Antibody substitutions against an actinomycete acetyltransferase

A phenylalanine in a short loop, just past a run of acidic residues, is the landmark of this site on an acetyltransferase from Actinomycetes. The binder is an antibody Fv with a heavy chain (HC) and a light chain (LC), each numbered sequentially. All structures and changes in binding described here come from computation, not experiment.

Target: MTQDDTTWRLMREDVLLGTITVEDTDFPWMYGRFTAEPAFAEVKPWFDAVRETMAAEVYDQRFDAAYAPIARTLTLVSPSGPVADFLLHIDGTTAWFR

Starting antibody: VH: EVQLVESGGGLVQPGGSLRLSCAASGFTSKNLSIHWVRQAPGKGLEWVAVVNSRISYTNYADSVKGRFTISADTSKNTAYLQMNSLRAEDTAVYYCSRRSSDGGAGFHYWGQGTLVTVSS VL: DIQMTQSPSSLSASVGDRVTITCRASQDIRNELAWYQQKPGKAPKLLIYSATSLQSGVPSRFSGSRSGTDFTLTISSLQPEDFATYYCQQNYDYLFRATFGQGTKVEIK

Here is the predicted structure of the unmutated complex.
Amino acid sequence: MTQDDTTWRLMREDVLLGTITVEDTDFPWMYGRFTAEPAFAEVKPWFDAVRETMAAEVYDQRFDAAYAPIARTLTLVSPSGPVADFLLHIDGTTAWFR
Amino acid sequence: EVQLVESGGGLVQPGGSLRLSCAASGFTSKNLSIHWVRQAPGKGLEWVAVVNSRISYTNYADSVKGRFTISADTSKNTAYLQMNSLRAEDTAVYYCSRRSSDGGAGFHYWGQGTLVTVSS
Amino acid sequence: DIQMTQSPSSLSASVGDRVTITCRASQDIRNELAWYQQKPGKAPKLLIYSATSLQSGVPSRFSGSRSGTDFTLTISSLQPEDFATYYCQQNYDYLFRATFGQGTKVEIK
């Protein structure tokens, strides 16, 4: 298996939840296609909850509460290794992160 | 050459409407991500709205919500700001702006500004 | 909603002075702060991005620093062309909003 410079991995501990193929960069945001693994279904509600707060234009504290399980338990792994801090959105097969 | 050019400013009565355009050229990203920032005479900078065409996302300052609509036409590389129900306090120079695609997170690219005057 | 509080609102200084302008964020914004210079009738010009990084073409007398949620723009030796209004701006907001400080007008003494 080969990982190229455009492939990022979403992990829960050592379990792969899915991959993001980066298609465009508009600094500080990266944009890509998300390919879910079956295990993603367990965490998908967290990403859906975040998207609902954005759609409702709710205050930061409700967004922060919705994002907390993602930030606490998931790891985003770049081609060069895990990142220390990330803001990741997933909506279907579309992902954008910084 | 990277360039942003605003147009559509002018004089309008309270309650009237105007549409501003921001034509973008020379950017390498396919995402048309444009912010509108305004400045009332003698006042500071006020962020107004954003469109992010890649993710079909828009947002607005509270002061303009429900009255202004931002949109993008990626085939023309142009963002629009439709301003309805204009008030005297909307009088300002309107800039469109964009972040650098190759570095810094700040707004590196600015248009020249277009003046909107809302007056009887 | 992230608020940026900038101080002072204005200051008077002489050529050669060291000038310091402060901006405080209402919450942690990491290093996601930019500084701009604006002269009358012109669009703002980006000076500093990511709190401390000097934009290309900006003189080295400009510098930025961060301590927690407090950010500082410093002009080490003020020049005649530096009389302008300066703004800070956060770009950390999860909802793609950008918030500017109120501005600091730097005037000749």

The phenylalanine is target F27. Initially, the HC faces that loop, the acidic strand carrying E23, D24 and D26, and the aromatics Y31 and W96. The LC reaches target W29, M54, F63, D85 and R98. Each mutant is compared with the parent sequence, meaning the best design so far.

1. Changing S to K at HC position 33 and Y to K at LC position 94 is predicted to be beneficial. In CDR-H1, the serine only grazes target D26, whereas the lysine forms a salt bridge with D24 and lies against D26 and Y31. In CDR-L3, K94 keeps the tyrosine's packing on target F63 and L87 and adds a salt bridge to D64. Lysine's hydrocarbon stem and charged tip plausibly suit such mixed surfaces, although HC N31 and R98 lose their bonds to the acidic strand. Both substitutions enter the parent sequence, their separate contributions unknown.

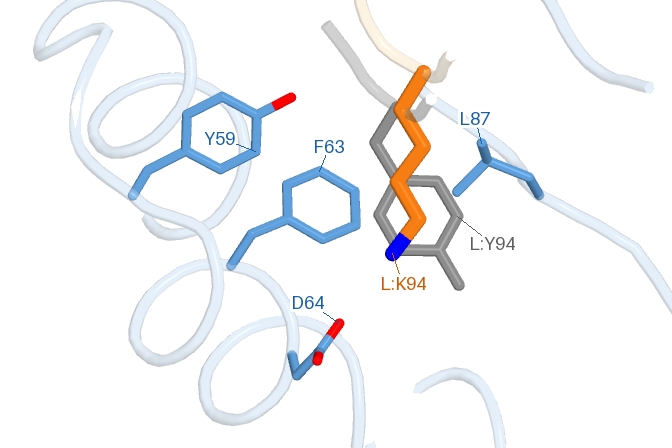
Y to K at LC position 94, old side chain in gray and new in orange, with target Y59, F63, D64 and L87 in blue. Dashes in these pictures mark polar contacts in a single prediction; the text goes by what most predictions agree on, which may be fewer bonds.

2. With K to V at HC position 33 and S to V at HC position 100, the mutant is less likely to bind, by the model. V33 still rests on target D26 but gives up D24 and Y31. In CDR-H3, the main-chain hydrogen bond between S100 and target F27 disappears, perhaps because a branched side chain shifts the loop. Either loss could be responsible, and neither substitution is kept.

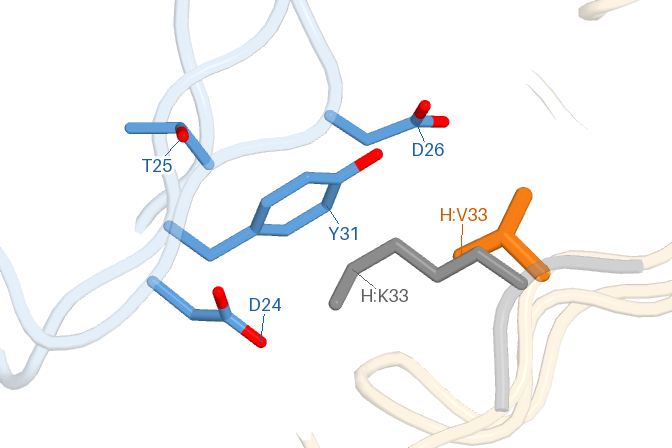
K to V at HC position 33, with target D24, T25, D26 and Y31.

3. The combination of S to E at HC position 100 and F to Q at LC position 96 is predicted to be strongly deleterious. In the parent sequence, S100 bonds to the backbone of target F27 and LC F96 sits against target W29. The mutant cannot be placed reliably, so its contacts are unknown. An acid near an acidic strand and a polar amide replacing a ring are both reasonable suspects.

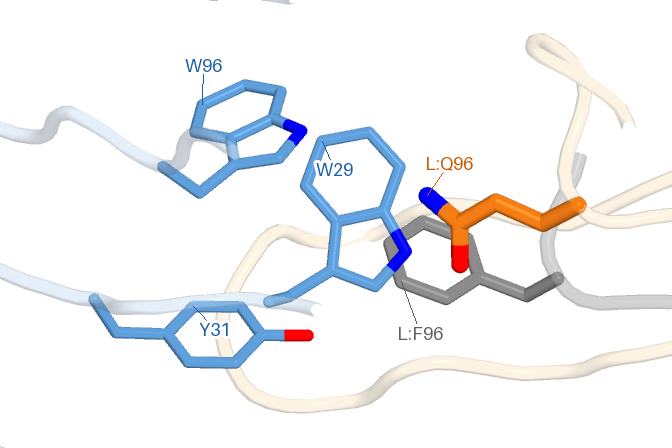
F to Q at LC position 96, with target W29, Y31 and W96.

4. Substituting I to M at HC position 55 makes the antibody far less likely to bind, by the model. This CDR-H2 isoleucine nestles against target Y31 and W96, and with methionine no dependable pose emerges. Since both residues are hydrophobic, I infer that the compact, branched shape matters. The isoleucine stays.

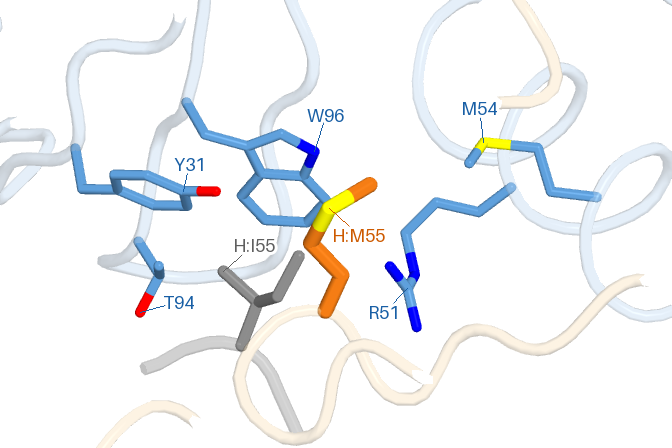
I to M at HC position 55, with target Y31, R51, M54, T94 and W96.

5. On its own, F to I at LC position 96 is predicted to be deleterious. Both side chains pack against target W29, so the contacts alone do not explain this. A flat ring may cover the tryptophan better, which would also fit the glutamine in mutant 3. The phenylalanine is retained.

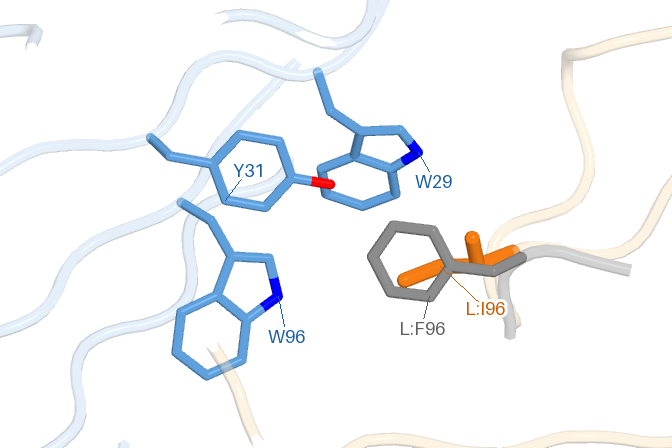
F to I at LC position 96, with target W29, Y31 and W96.

6. For D to Y at HC position 102, the prediction is neutral. The CDR-H3 aspartate merely brushes target T25, and the tyrosine finds no lasting partner, although LC F96 picks up packing on target W96. Position 102 appears peripheral, and the parent sequence is unchanged.

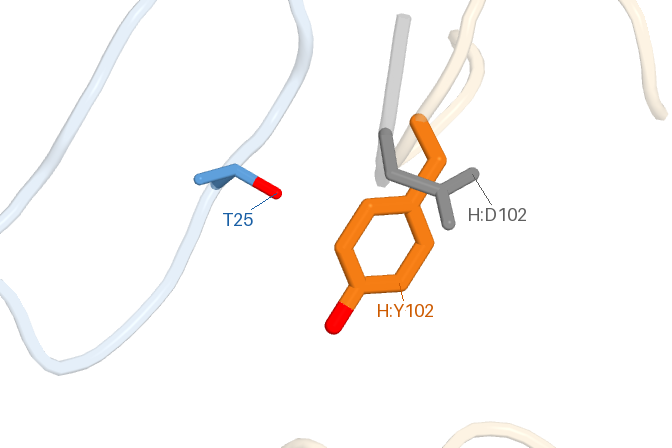
D to Y at HC position 102, with target T25.

7. A mutant carrying R to N at HC position 99 and G to L at HC position 104 is less likely to bind, by the model. R99 lies along target D26 and forms a salt bridge with it, which the short, uncharged asparagine cannot do. L104, like the glycine, hardly meets target F27. HC K33 also leaves target D24 and Y31 for D26, and HC S101 loses its backbone bond to T25. The missing arginine is the likelier cause, though it is not isolated.

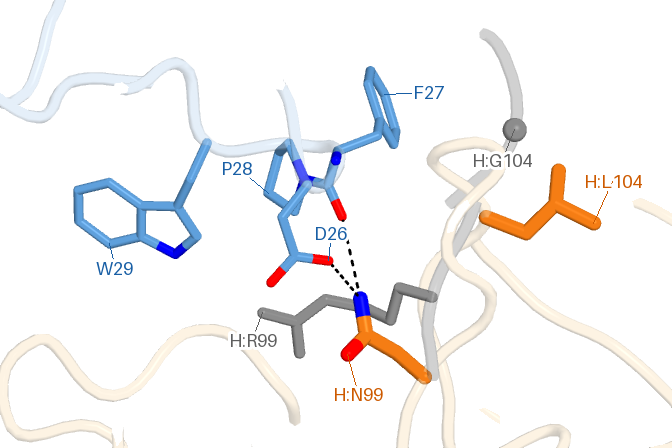
R to N at HC position 99 and G to L at HC position 104, with target D26, F27, P28 and W29.

8. Pairing K to T at HC position 33 with S to P at HC position 100 is predicted to be deleterious. T33 hydrogen-bonds to target D26 in place of the lysine's wider contacts. Proline has no amide hydrogen and constrains the backbone, which may explain why the bonds from HC 100 to target F27 and from HC S101 to target T25 both vanish. The pair is discarded.

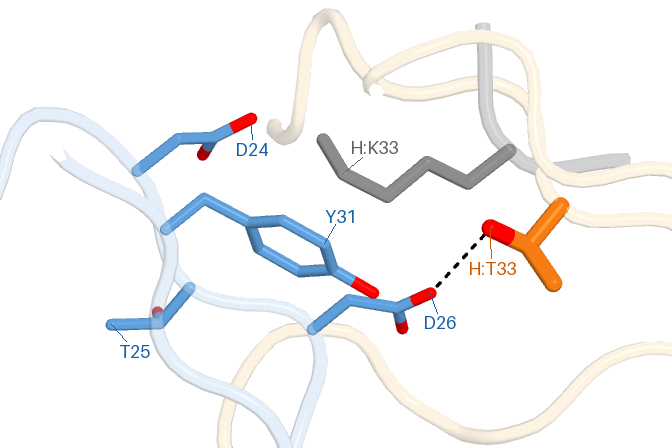
K to T at HC position 33, with target D24, T25, D26 and Y31.

9. With L to W at LC position 95, the antibody is more likely to bind, by the model. The CDR-L3 leucine touches target M54 and Y59, while the tryptophan spans the helical residues M54 and F63. Its broad indole probably fills this hydrophobic surface more completely. HC R98 also gains a hydrogen bond to the backbone of target T25. W95 joins the parent sequence.

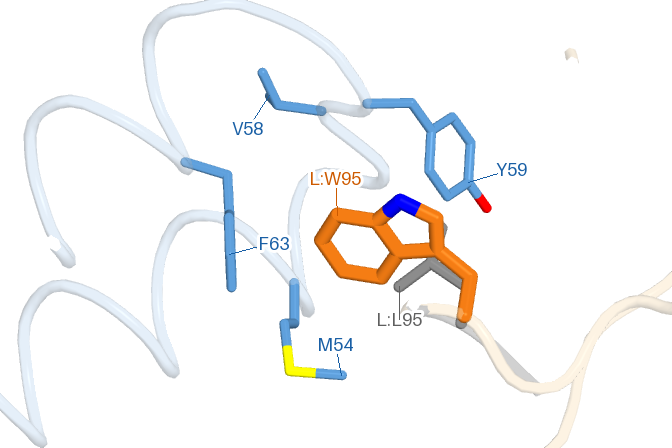
L to W at LC position 95, with target M54, V58, Y59 and F63.

10. Together, N to S at HC position 31, S to T at LC position 53 and K to Y at LC position 94 are predicted to be deleterious. S31 turns a glancing contact with target D24 into a hydrogen bond, and LC 53 stays clear of the target. Y94 preserves packing on target F63 and L87 but forfeits the D64 salt bridge. Polar contacts form elsewhere, yet LC W95 slips off target F63 and HC Y57 off M54. Alongside mutant 1, this suggests, without proving, a preference for K94, which remains.

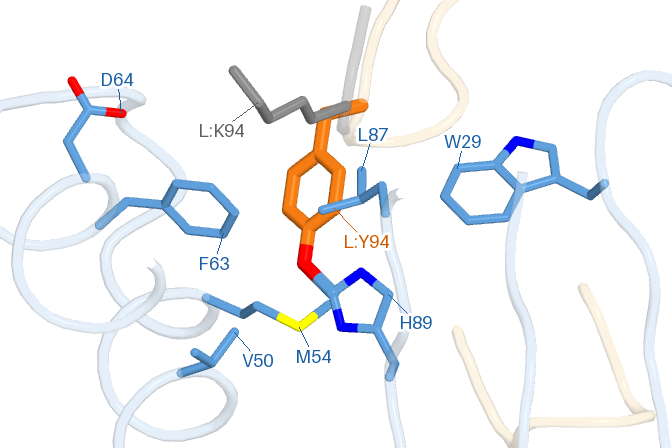
K to Y at LC position 94, with target W29, M54, F63, D64 and L87 among the residues drawn.

11. The prediction for D to E at HC position 102, G to P at HC position 103 and N to D at LC position 91 is beneficial. E102 remains marginal, but P103 packs against target F27, which the glycine only skims, and may stiffen CDR-H3. D91 keeps the backbone hydrogen bond to target R98 and brings a complementary charge nearby. HC R98 regains its salt bridge to target D26, and HC R99 settles onto P28 and W29, though hydrogen bonds to the target backbone at T25 and G32 are lost. No single substitution can be credited, and all three are carried forward.

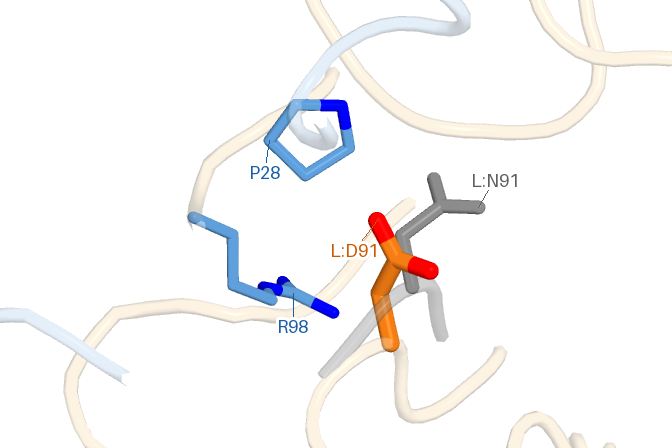
N to D at LC position 91, with target P28 and R98.

12. Combining S to L at HC position 101, E to W at HC position 102 and R to A at LC position 30 is predicted to be highly deleterious. W102 gains packing on target T25 and F27, but L101 loses the backbone bond to T25, and A30, in CDR-L1, loses the salt bridge to target D85. HC R98 and R99 also surrender the contacts gained in mutant 11. The added bulk apparently cannot compensate, and the set is dropped.

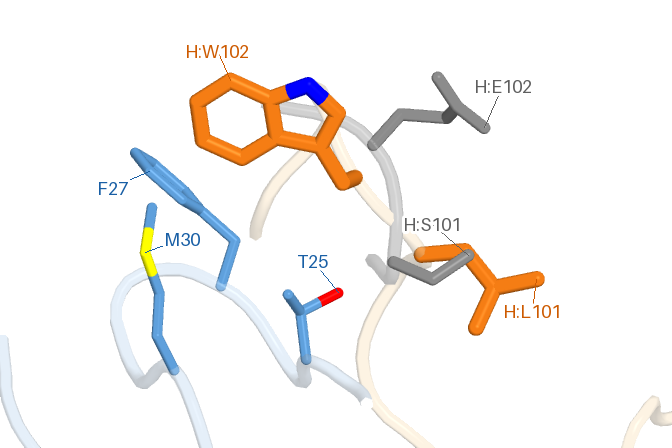
E to W at HC position 102 and S to L at HC position 101, with target T25, F27 and M30.

13. After G to D at HC position 106, D to T at LC position 91 and R to S at LC position 97, the antibody is much less likely to bind, by the model. The original residues respectively graze target F27, bond to target R98 and pack on target Y59. None of the replacements holds a steady contact, and HC K33 again moves from target D24 to D26. Several supports go at once, so the blame cannot be divided, and none of these substitutions is kept.

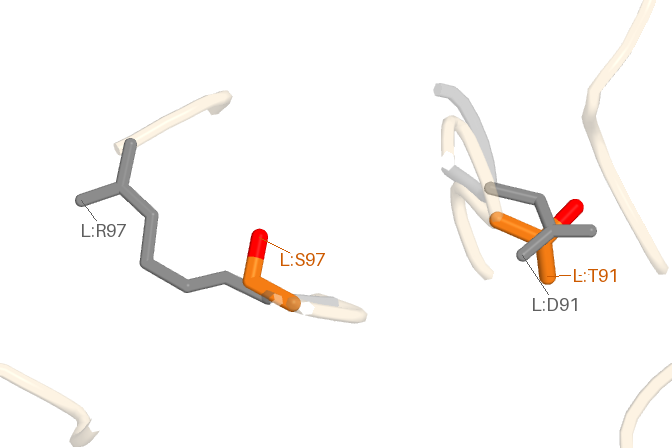
D to T at LC position 91 and R to S at LC position 97, with the old binder laid onto the new pose and no target residue near enough to draw.

14. Introducing N to V at HC position 52 and R to G at LC position 30 is predicted to be strongly deleterious. Valine replaces a CDR-H2 hydrogen bond to target Y31 with simple packing, and glycine removes the salt bridge to target D85. HC R99 also lifts off target P28 and W29. Sharing the loss of LC R30 with mutant 12 implicates that arginine, although it is never changed alone. The parent sequence stands.

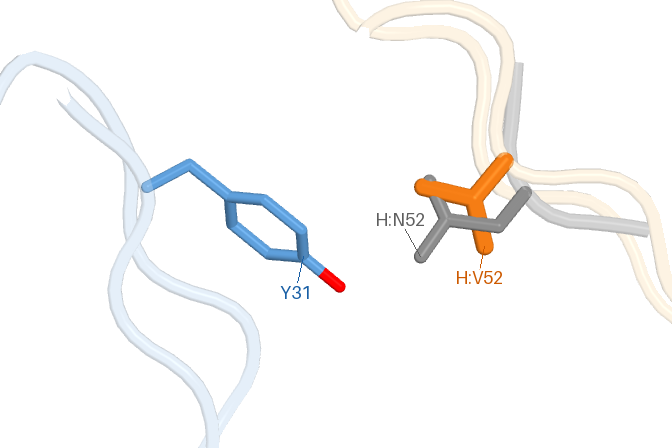
N to V at HC position 52, with target Y31.

15. The pair S to G at HC position 29 and K to S at HC position 33 is predicted to be neutral. Both the serine's hydrogen bond and the lysine's salt bridge to target D24 disappear, with little apparent cost. K33 therefore seems dispensable here, which shifts suspicion toward HC 100 in mutants 2 and 8 and credit toward LC K94 in mutant 1. The parent sequence is retained.

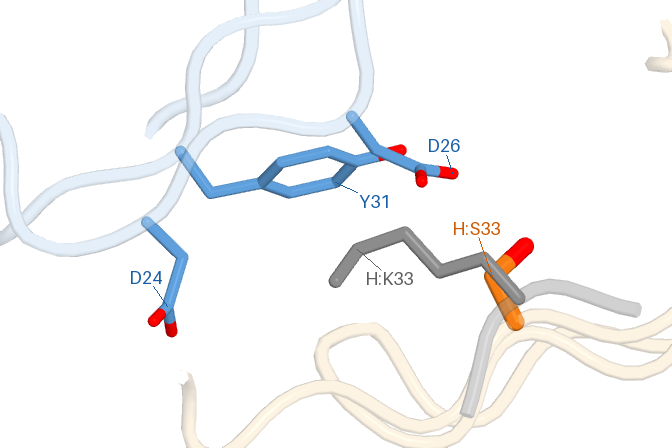
K to S at HC position 33, with target D24, D26 and Y31.

The best design is mutant 11, which adds HC K33, E102 and P103 and LC D91, K94 and W95 to the starting antibody. By the model, it is far more likely to bind than the start, and its interface is confidently predicted.

Final antibody: VH: EVQLVESGGGLVQPGGSLRLSCAASGFTSKNLKIHWVRQAPGKGLEWVAVVNSRISYTNYADSVKGRFTISADTSKNTAYLQMNSLRAEDTAVYYCSRRSSEPGAGFHYWGQGTLVTVSS VL: DIQMTQSPSSLSASVGDRVTITCRASQDIRNELAWYQQKPGKAPKLLIYSATSLQSGVPSRFSGSRSGTDFTLTISSLQPEDFATYYCQQDYDKWFRATFGQGTKVEIK

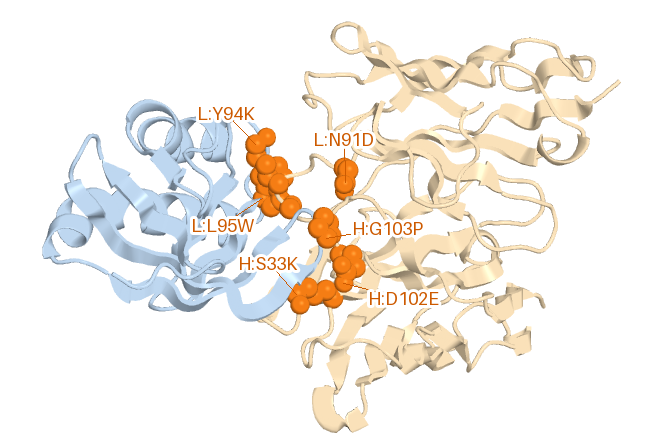
The final complex, target in pale blue and antibody in pale orange, with side chains that differ from the start as orange spheres.

The predictions favor well-fitted hydrophobic side chains, with the clearest evidence for tryptophan at LC 95 against target M54 and F63, phenylalanine at LC 96 against W29, and isoleucine at HC 55 against Y31 and W96. Less directly, they favor positive charges at HC 99, LC 30 and LC 94, near target D26, D85 and D64. They also favor a CDR-H3 that follows the target's T25 to P28 segment, with serines at HC 100 and 101 and perhaps proline at 103, and polar residues at HC 52 and LC 91 for target Y31 and R98. HC 33 and 102 look more forgiving. By these predictions, a design should avoid disturbing the CDR-H3 backbone bonds, removing LC R30, or assuming that one hydrophobic side chain can stand in for another.